Mutating a minibinder against a bacterial Nudix hydrolase domain

The target, a Nudix hydrolase domain-containing protein from Bacilli: MRDRASVILVENNKVGLIKRIRNGSIYYVFPGGGIEEGEHPETAAKREAFEELGVIVNVSKCIAKVDCNGTQYFFLAEILDGIFGTGQGEEYTDNNRDRGTYLPIWVEIEKLSYIDVKPKEVAITVQSIFN

The starting binder, a 65-residue minibinder: MTFAELVNLASSVSDIALVYAGRGLRVPRAFAQAGARIFRELYRRDPGHPRWKDDHEYFAREANR

The two are predicted to dock like this:
Amino acid sequence: MRDRASVILVENNKVGLIKRIRNGSIYYVFPGGGIEEGEHPETAAKREAFEELGVIVNVSKCIAKVDCNGTQYFFLAEILDGIFGTGQGEEYTDNNRDRGTYLPIWVEIEKLSYIDVKPKEVAITVQSIFN
Amino acid sequence: MTFAELVNLASSVSDIALVYAGRGLRVPRAFAQAGARIFRELYRRDPGHPRWKDDHEYFAREANR
């Protein structure tokens, strides 16, 4: 069972998400990924932000934790270097990455209740804190 | 950017680089270029610090390999 770490990036009343398409479904997740053996959750969040978004962030506090098939940590973070959306995508065996399956996007916080954000409880927390 | 923000940025660079090193992987060239730039600026603002110059040189070498 692998724990995960993600970042909550809020700028100008928008939150940074990843739009995903899987099995014909469209959903949105917070940028992040698995915590490696021996890696602190904060470091995993920083590393995943770089790998997925092309940005180097500072993380501050864990504002949400979700226990479902391991612990998912969500850190408030800020971009200190890089351009959002210029990161390396995950390698597929023989595929080029396309925008429809892995797309960094800024979404108005008010609109989080109109889209499928996973986990939903974290989207609600973001709206509660920043709305 | 404030000095504190620059130190936080450099800390994140170091944290990530250590993960790559622990996995036996080299950091991507673009990451090394960012690291070199960041530590050069730290050295410029705080030249008395014992590690900023060495950290800059490390990332500069990585960026050019």

The site on the target spans a loop (Glu36 to Glu39), a helix (Thr43, Lys46, Arg47, Phe50, Glu51) and strands (Ile56, Val57, Asn58, Leu80, Asp81). The binder meets it mainly with its first two helices. All structures are computed, and each effect on binding is a model's judgment of the interface, not a measurement. Every step mutates the running best, initially the starting binder, and is compared with it.

1. Binder Ser12, in helix 1, rests against target Lys46 and hydrogen-bonds to the backbone of Val57, while binder Phe31, in helix 2, contacts target Phe50 and Ile56. What do S12Q and F31I do together? The calculation strongly disfavors the pair. The model can no longer place the binder reliably. Glutamine may be too long for a spot so near the target backbone, but this step cannot separate the two mutations.

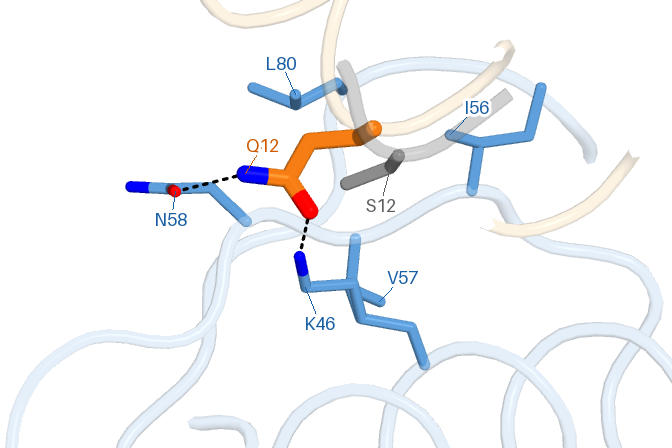
S12Q is shown near target Lys46, Val57 and Asn58, with the old side chain gray, the new one orange and target residues blue. Throughout, dashed lines are the polar contacts of just the one model drawn; the text counts only contacts that most of the models share.

2. Binder Val19, in helix 1, lies against target Glu39 and Arg47, and binder Phe31 against target Phe50 and Ile56. How do V19F and F31L fare? Predicted affinity increases, and both mutations enter the running best. Phe19 keeps valine's partners and also reaches target Glu36, while Leu31 contacts only Phe50. The ring plausibly covers more of the target's loop, although either mutation could account for the gain.

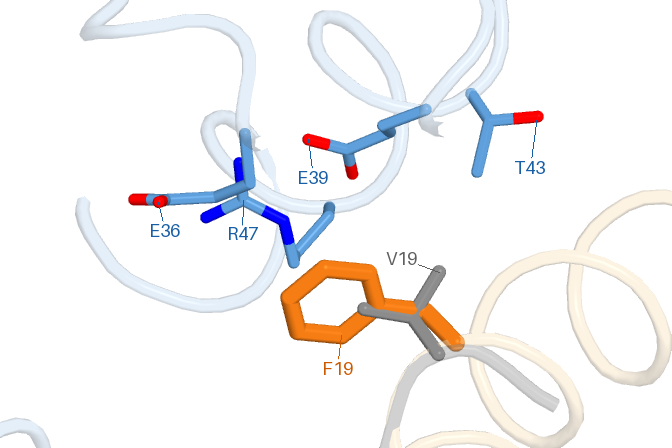
V19F is shown with target Glu36, Glu39, Thr43 and Arg47.

3. Binder Ser14 sits in helix 1 with no lasting contact to the target. Does S14Q matter? The modelled interaction gets weaker, so serine stays. Gln14 finds no regular partner on the target either, and the contacts do not explain the loss.

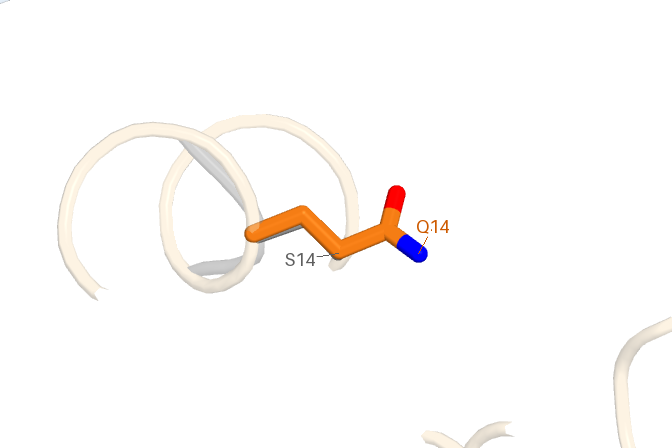
S14Q is shown, with no target residue near enough to draw.

4. Binder Leu31 leans on target Phe50. What follows from L31F, which restores the starting residue? Predicted affinity decreases, and leucine is kept. Phe31 touches both Phe50 and Ile56 of the target, so reaching an extra residue is no guarantee of a gain. This step isolates position 31: with Phe19 present, leucine is preferred, perhaps because it settles more easily into this hydrophobic patch than a rigid ring does.

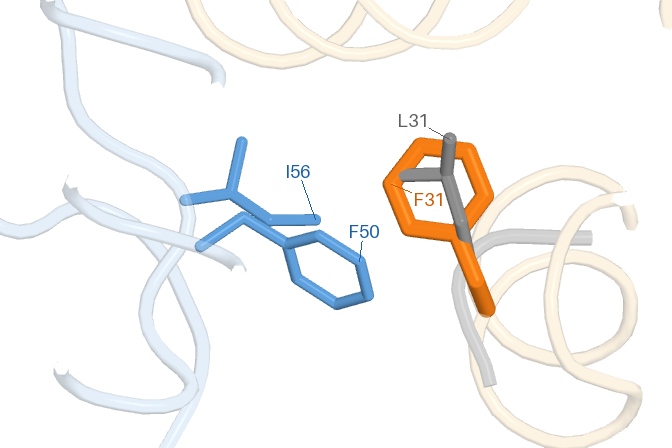
L31F is shown beside target Phe50 and Ile56.

5. Binder Ala34, in helix 2, just grazes target Ile56 and Asp81. How does the longer side chain of A34M fare? It is disfavored by the calculation. Met34 makes fuller contact with both residues, but binder Asn8 loses its contact with target Asn58. The added bulk may nudge helix 1 away from the strand, filling one gap while opening another.

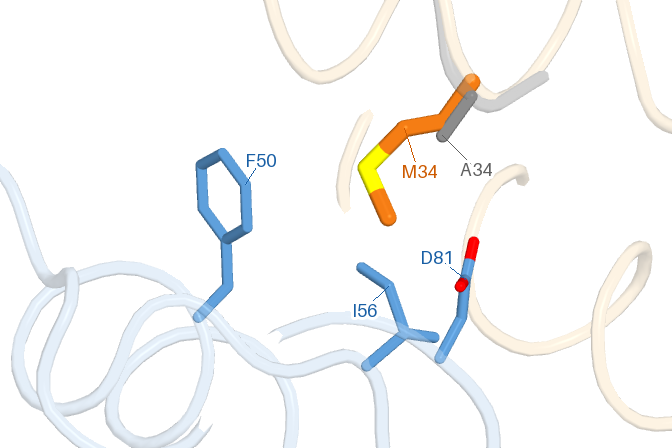
A34M is shown with target Phe50, Ile56 and Asp81.

6. In helix 1, binder Asp15 forms a salt bridge with target Lys46, and binder Phe19 covers target Glu36, Glu39 and Arg47. What is the effect of D15A with F19H? The modelled interaction gets much weaker. No dependable binding arrangement emerges. Alanine cannot make the salt bridge, and histidine offers a smaller, more polar ring, so either change could be responsible.

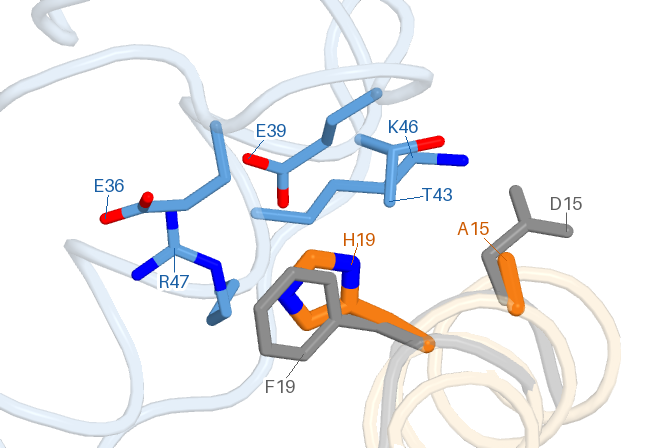
F19H and D15A are laid onto the earlier design's pose, near target Glu36, Glu39, Lys46 and Arg47.

7. Binder Ala4, early in helix 1, has no consistent partner on the target. What does A4E do? The calculation favors it, and Glu4 joins the running best. The glutamate makes no stable target contact either, so the interface offers no direct explanation. A negative charge near a helix's amino terminus often stabilizes that helix, which is one possible reason.

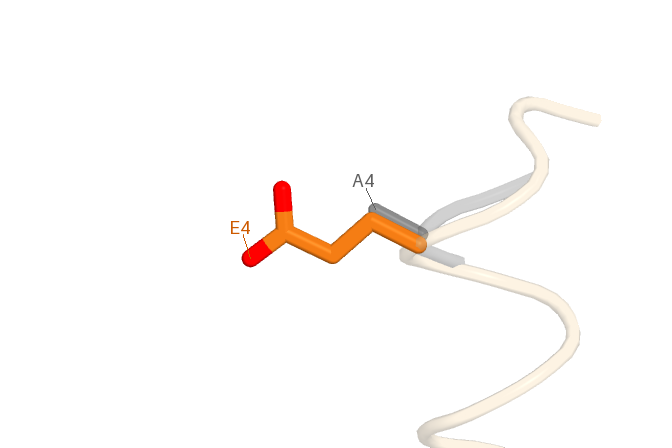
A4E is shown, with no target residue within drawing range.

8. Binder Asp15 pairs its charge with target Lys46. What happens with D15L alone? Predicted affinity decreases sharply. The binder's placement becomes uncertain. Leucine is branched like aspartate and not much larger, but it is uncharged, which suggests that the salt bridge is what this position supplies. The same loss could account for step 6.

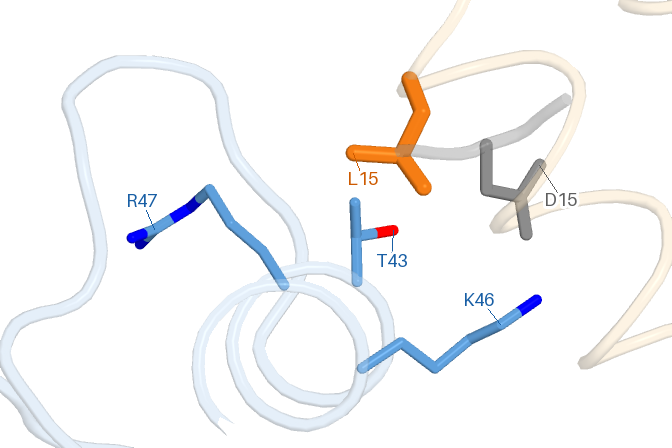
D15L is shown with target Thr43, Lys46 and Arg47.

9. Binder Glu5, in helix 1, lies near another negative charge, target Glu78. How does E5I change things? The modelled interaction weakens, and the mutation is dropped. Ile5 removes the pairing of like charges but only brushes target Leu80. A hydrophobic, beta-branched residue with so little to bury against may cost more than the relief of repulsion is worth.

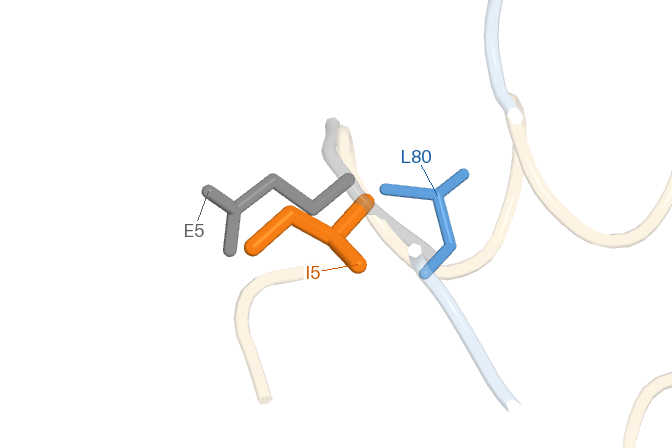
E5I is shown near target Leu80.

10. Binder Ile16, in helix 1, nestles against target Lys46 and Arg47, and binder Phe19 against target Glu36, Glu39 and Arg47. What comes of charging both positions with I16D and F19R? The pair is heavily disfavored by the calculation. The binder docks differently, with Asp16 bridging to target Lys61 and Arg19 lacking a regular partner. Charged target residues also have nonpolar stems, and the old side chains probably rely on these, though neither mutation is tested alone here.

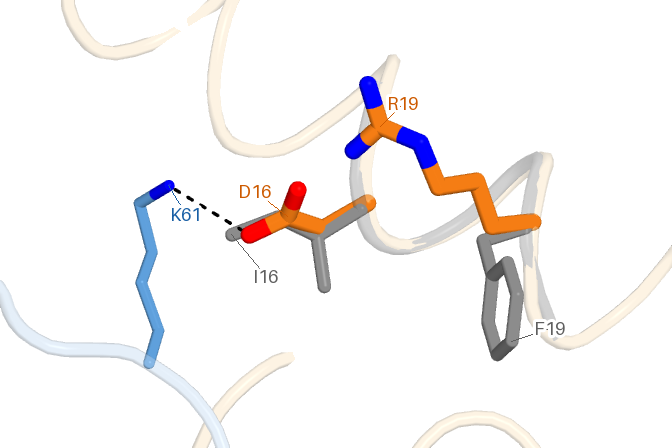
I16D and F19R are shown with target Lys61, the earlier binder laid onto the variant's pose.

11. Binder Asn8, in helix 1, sits against target Asn58. What does the model make of N8K? Predicted affinity goes down, so asparagine remains. Lys8 only skims target Asn58 and Leu80. A long, flexible side chain seems to fit this strand less snugly than the compact amide.

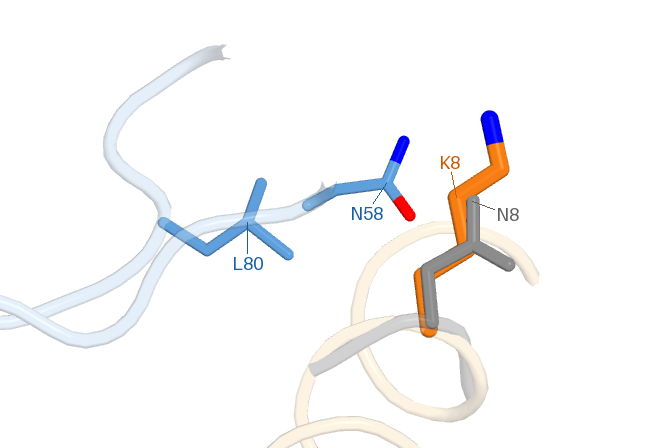
N8K is shown with target Asn58 and Leu80.

12. Binder Ser12 touches target Lys46 and hydrogen-bonds to the Val57 backbone. How does S12D fare? The modelled interaction becomes far weaker. The prediction settles on no trustworthy pose. Aspartate is larger than serine and normally cannot donate a hydrogen bond. Together with the glutamine of step 1, this suggests a tight spot suited to a small hydroxyl group, even with a lysine nearby.

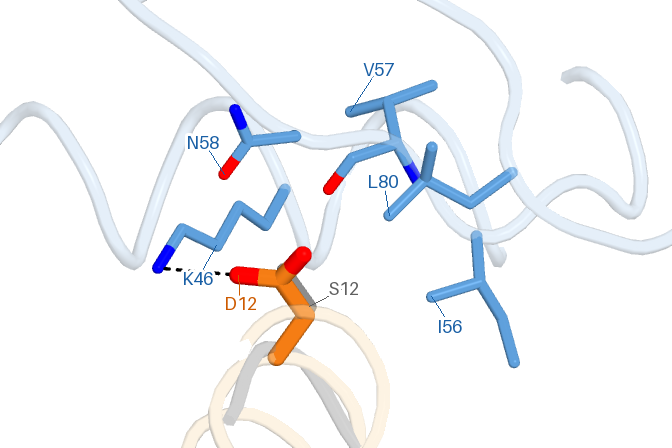
S12D is shown among target Lys46, Ile56, Val57, Asn58 and Leu80.

13. Binder Met1, at the start of the chain, lightly touches target Leu80, and binder Asn8 contacts target Asn58. What do M1V and N8L do? Predicted affinity falls steeply. The binder shifts on the target, and Val1 has no persistent contact, although Leu8 still meets Asn58. The cause may be the loss of methionine's reach, the loss of asparagine's polarity, or both.

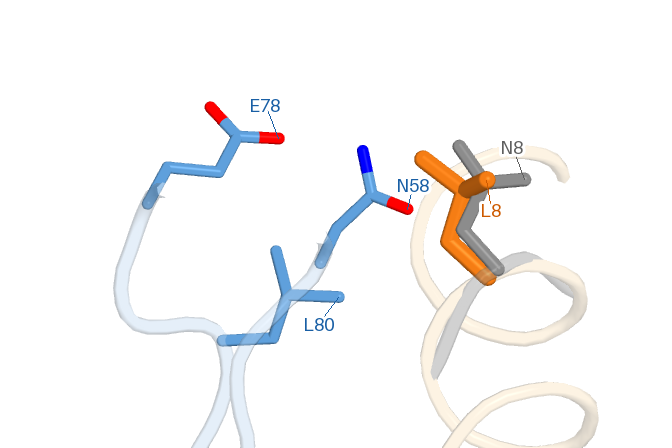
N8L is shown with target Asn58, Glu78 and Leu80.

14. Binder Glu5 still lies close to target Glu78. What is the result of E5Q? The modelled interaction gets stronger, and Gln5 is carried into the running best. Like the isoleucine of step 9, it sheds the charge and only grazes target Leu80, so contacts alone do not distinguish them. Glutamine probably eases the repulsion while staying polar and well suited to a helix.

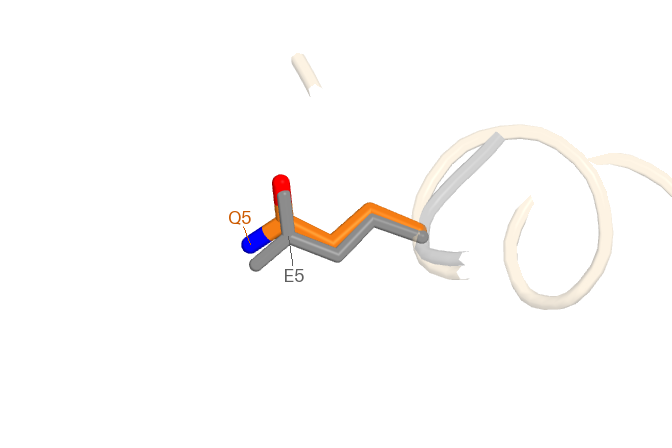
E5Q is shown, with no target residue close enough to include.

15. Binder Arg51 lies in a loop and has no sustained contact with the target. Does R51F make a difference? The calculation disfavors it by a wide margin. Phe51 does not engage the target either, leaving the result unexplained by contacts. Swapping a charge for a hydrophobic ring might disturb the binder's own fold.

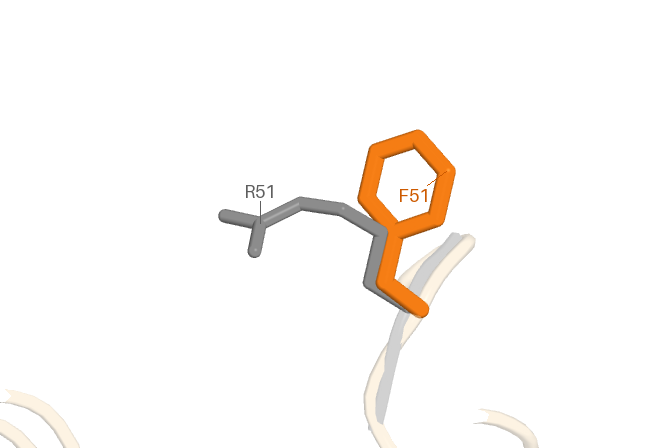
R51F is shown, with no target residue nearby to draw.

16. Binder Ala30, in helix 2, makes glancing contact with target Phe50. What does A30V bring? Predicted affinity is about unchanged, and the running best keeps alanine. Val30 sits more fully against Phe50, but valine's poorer fit to a helix may offset that contact.

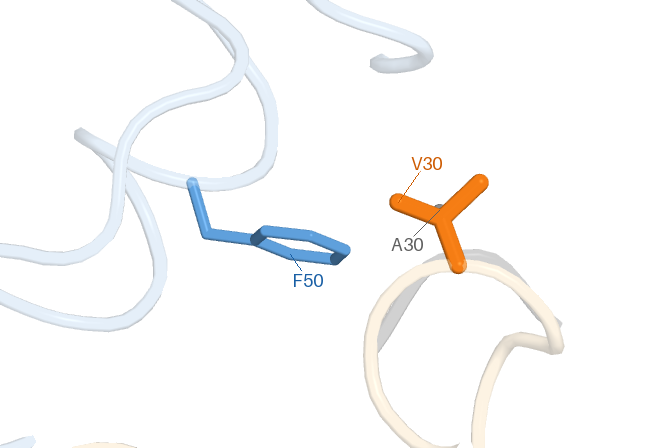
A30V is shown next to target Phe50.

17. Binder Phe19 spreads over target Glu36, Glu39 and Arg47. How does F19I compare? It is disfavored by the calculation, so phenylalanine stays. Ile19 keeps Glu39 and Arg47 and picks up target Thr43, but loses Glu36. Like the starting valine, it appears to lack the ring's reach across the loop.

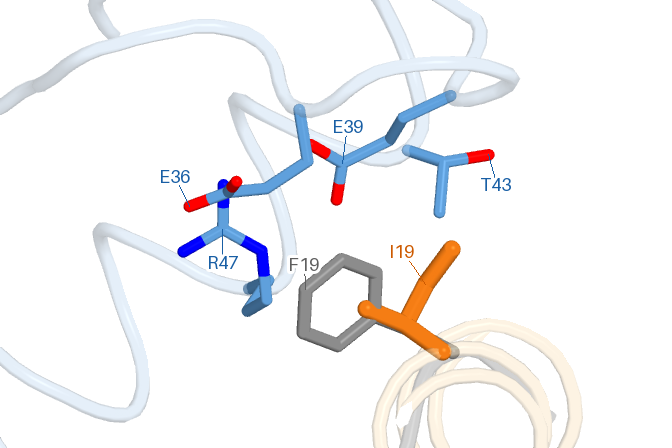
F19I is shown with target Glu36, Glu39, Thr43 and Arg47.

18. Binder Ile16 now contacts target Lys46, Arg47 and Phe50. What happens with I16E? There is a large decrease in predicted affinity. The binder adopts another pose, in which Glu16 has no settled partner. As with the aspartate of step 10, an acid seems unable to replace hydrophobic packing here, despite the two positive charges on the target.

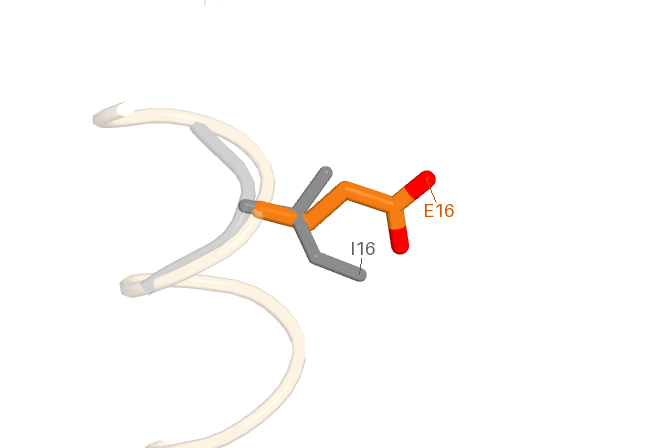
I16E is shown with the earlier binder laid onto the variant's pose and no target residue in range.

19. Binder Glu57, in helix 3, makes no regular contact with the target. What does the charge reversal E57R do? The modelled interaction stays about the same, and glutamate is retained. Arg57 also has no lasting target contact, consistent with a position outside the interface.

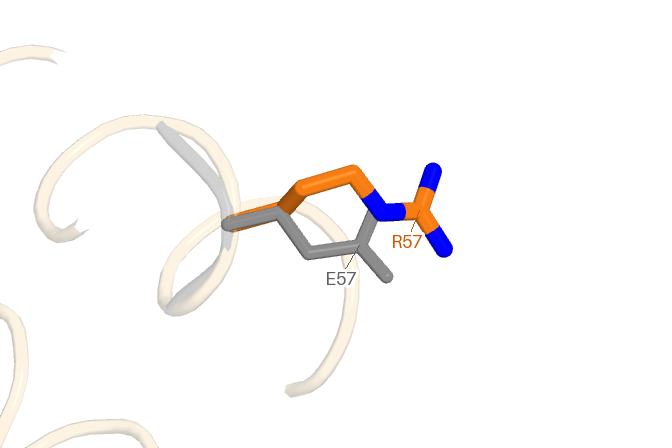
E57R is shown, with no target residue close enough to appear.

The best design of the series is that of step 14, which carries A4E, E5Q, V19F and F31L. The calculation favors it strongly over the start and predicts its interface with confidence.

Its sequence: MTFEQLVNLASSVSDIALFYAGRGLRVPRALAQAGARIFRELYRRDPGHPRWKDDHEYFAREANR

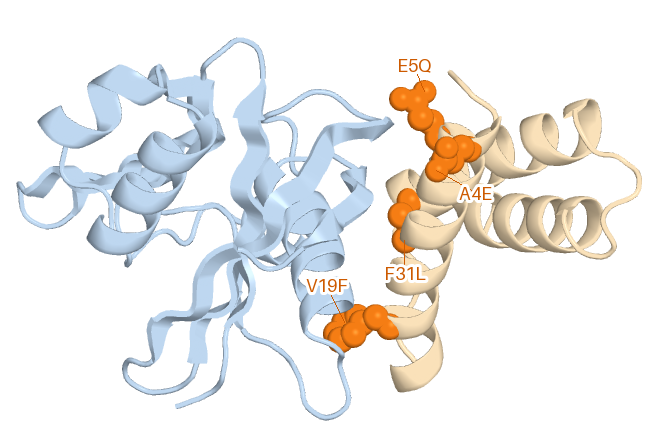
The whole final complex is shown with the target pale blue, the binder pale orange and the side chains that differ from the start as orange spheres.

What does this target want from a binder? The predictions favor a first helix that combines precise polar contacts with hydrophobic packing. That means a small hydroxyl at binder position 12 for the target's Val57 backbone, an acid at 15 for target Lys46, and a hydrophobic residue at 16 against target Lys46, Arg47 and Phe50. At binder position 19, phenylalanine reaching toward target Glu36 is preferred to isoleucine. Near the strands, the predictions favor neutral amides on the binder: Asn8 against target Asn58, and Gln5 in place of an acid near target Glu78. In helix 2, leucine is preferred to phenylalanine at position 31, where it meets target Phe50 and Ile56 in the final model.

Other contacts are modelled but never varied. Binder Leu9 and Val13 cover target Ile56, and binder Pro28 rests on target Phe50. Binder Tyr20 and Arg23 hydrogen-bond to target Glu51 and the Glu37 backbone respectively, and binder Arg37 forms a salt bridge with target Asp81.

On the binder, the predictions argue against larger or acidic residues at 12, loss of the charge at 15, acids at 16, lysine at 8, isoleucine at 5 and methionine at 34. They also favor Glu4, Ser14 and Arg51 over the alternatives tried, although none holds a steady contact with the target. In these models, neither an added contact nor an opposite charge is enough unless the side chain also fits its place.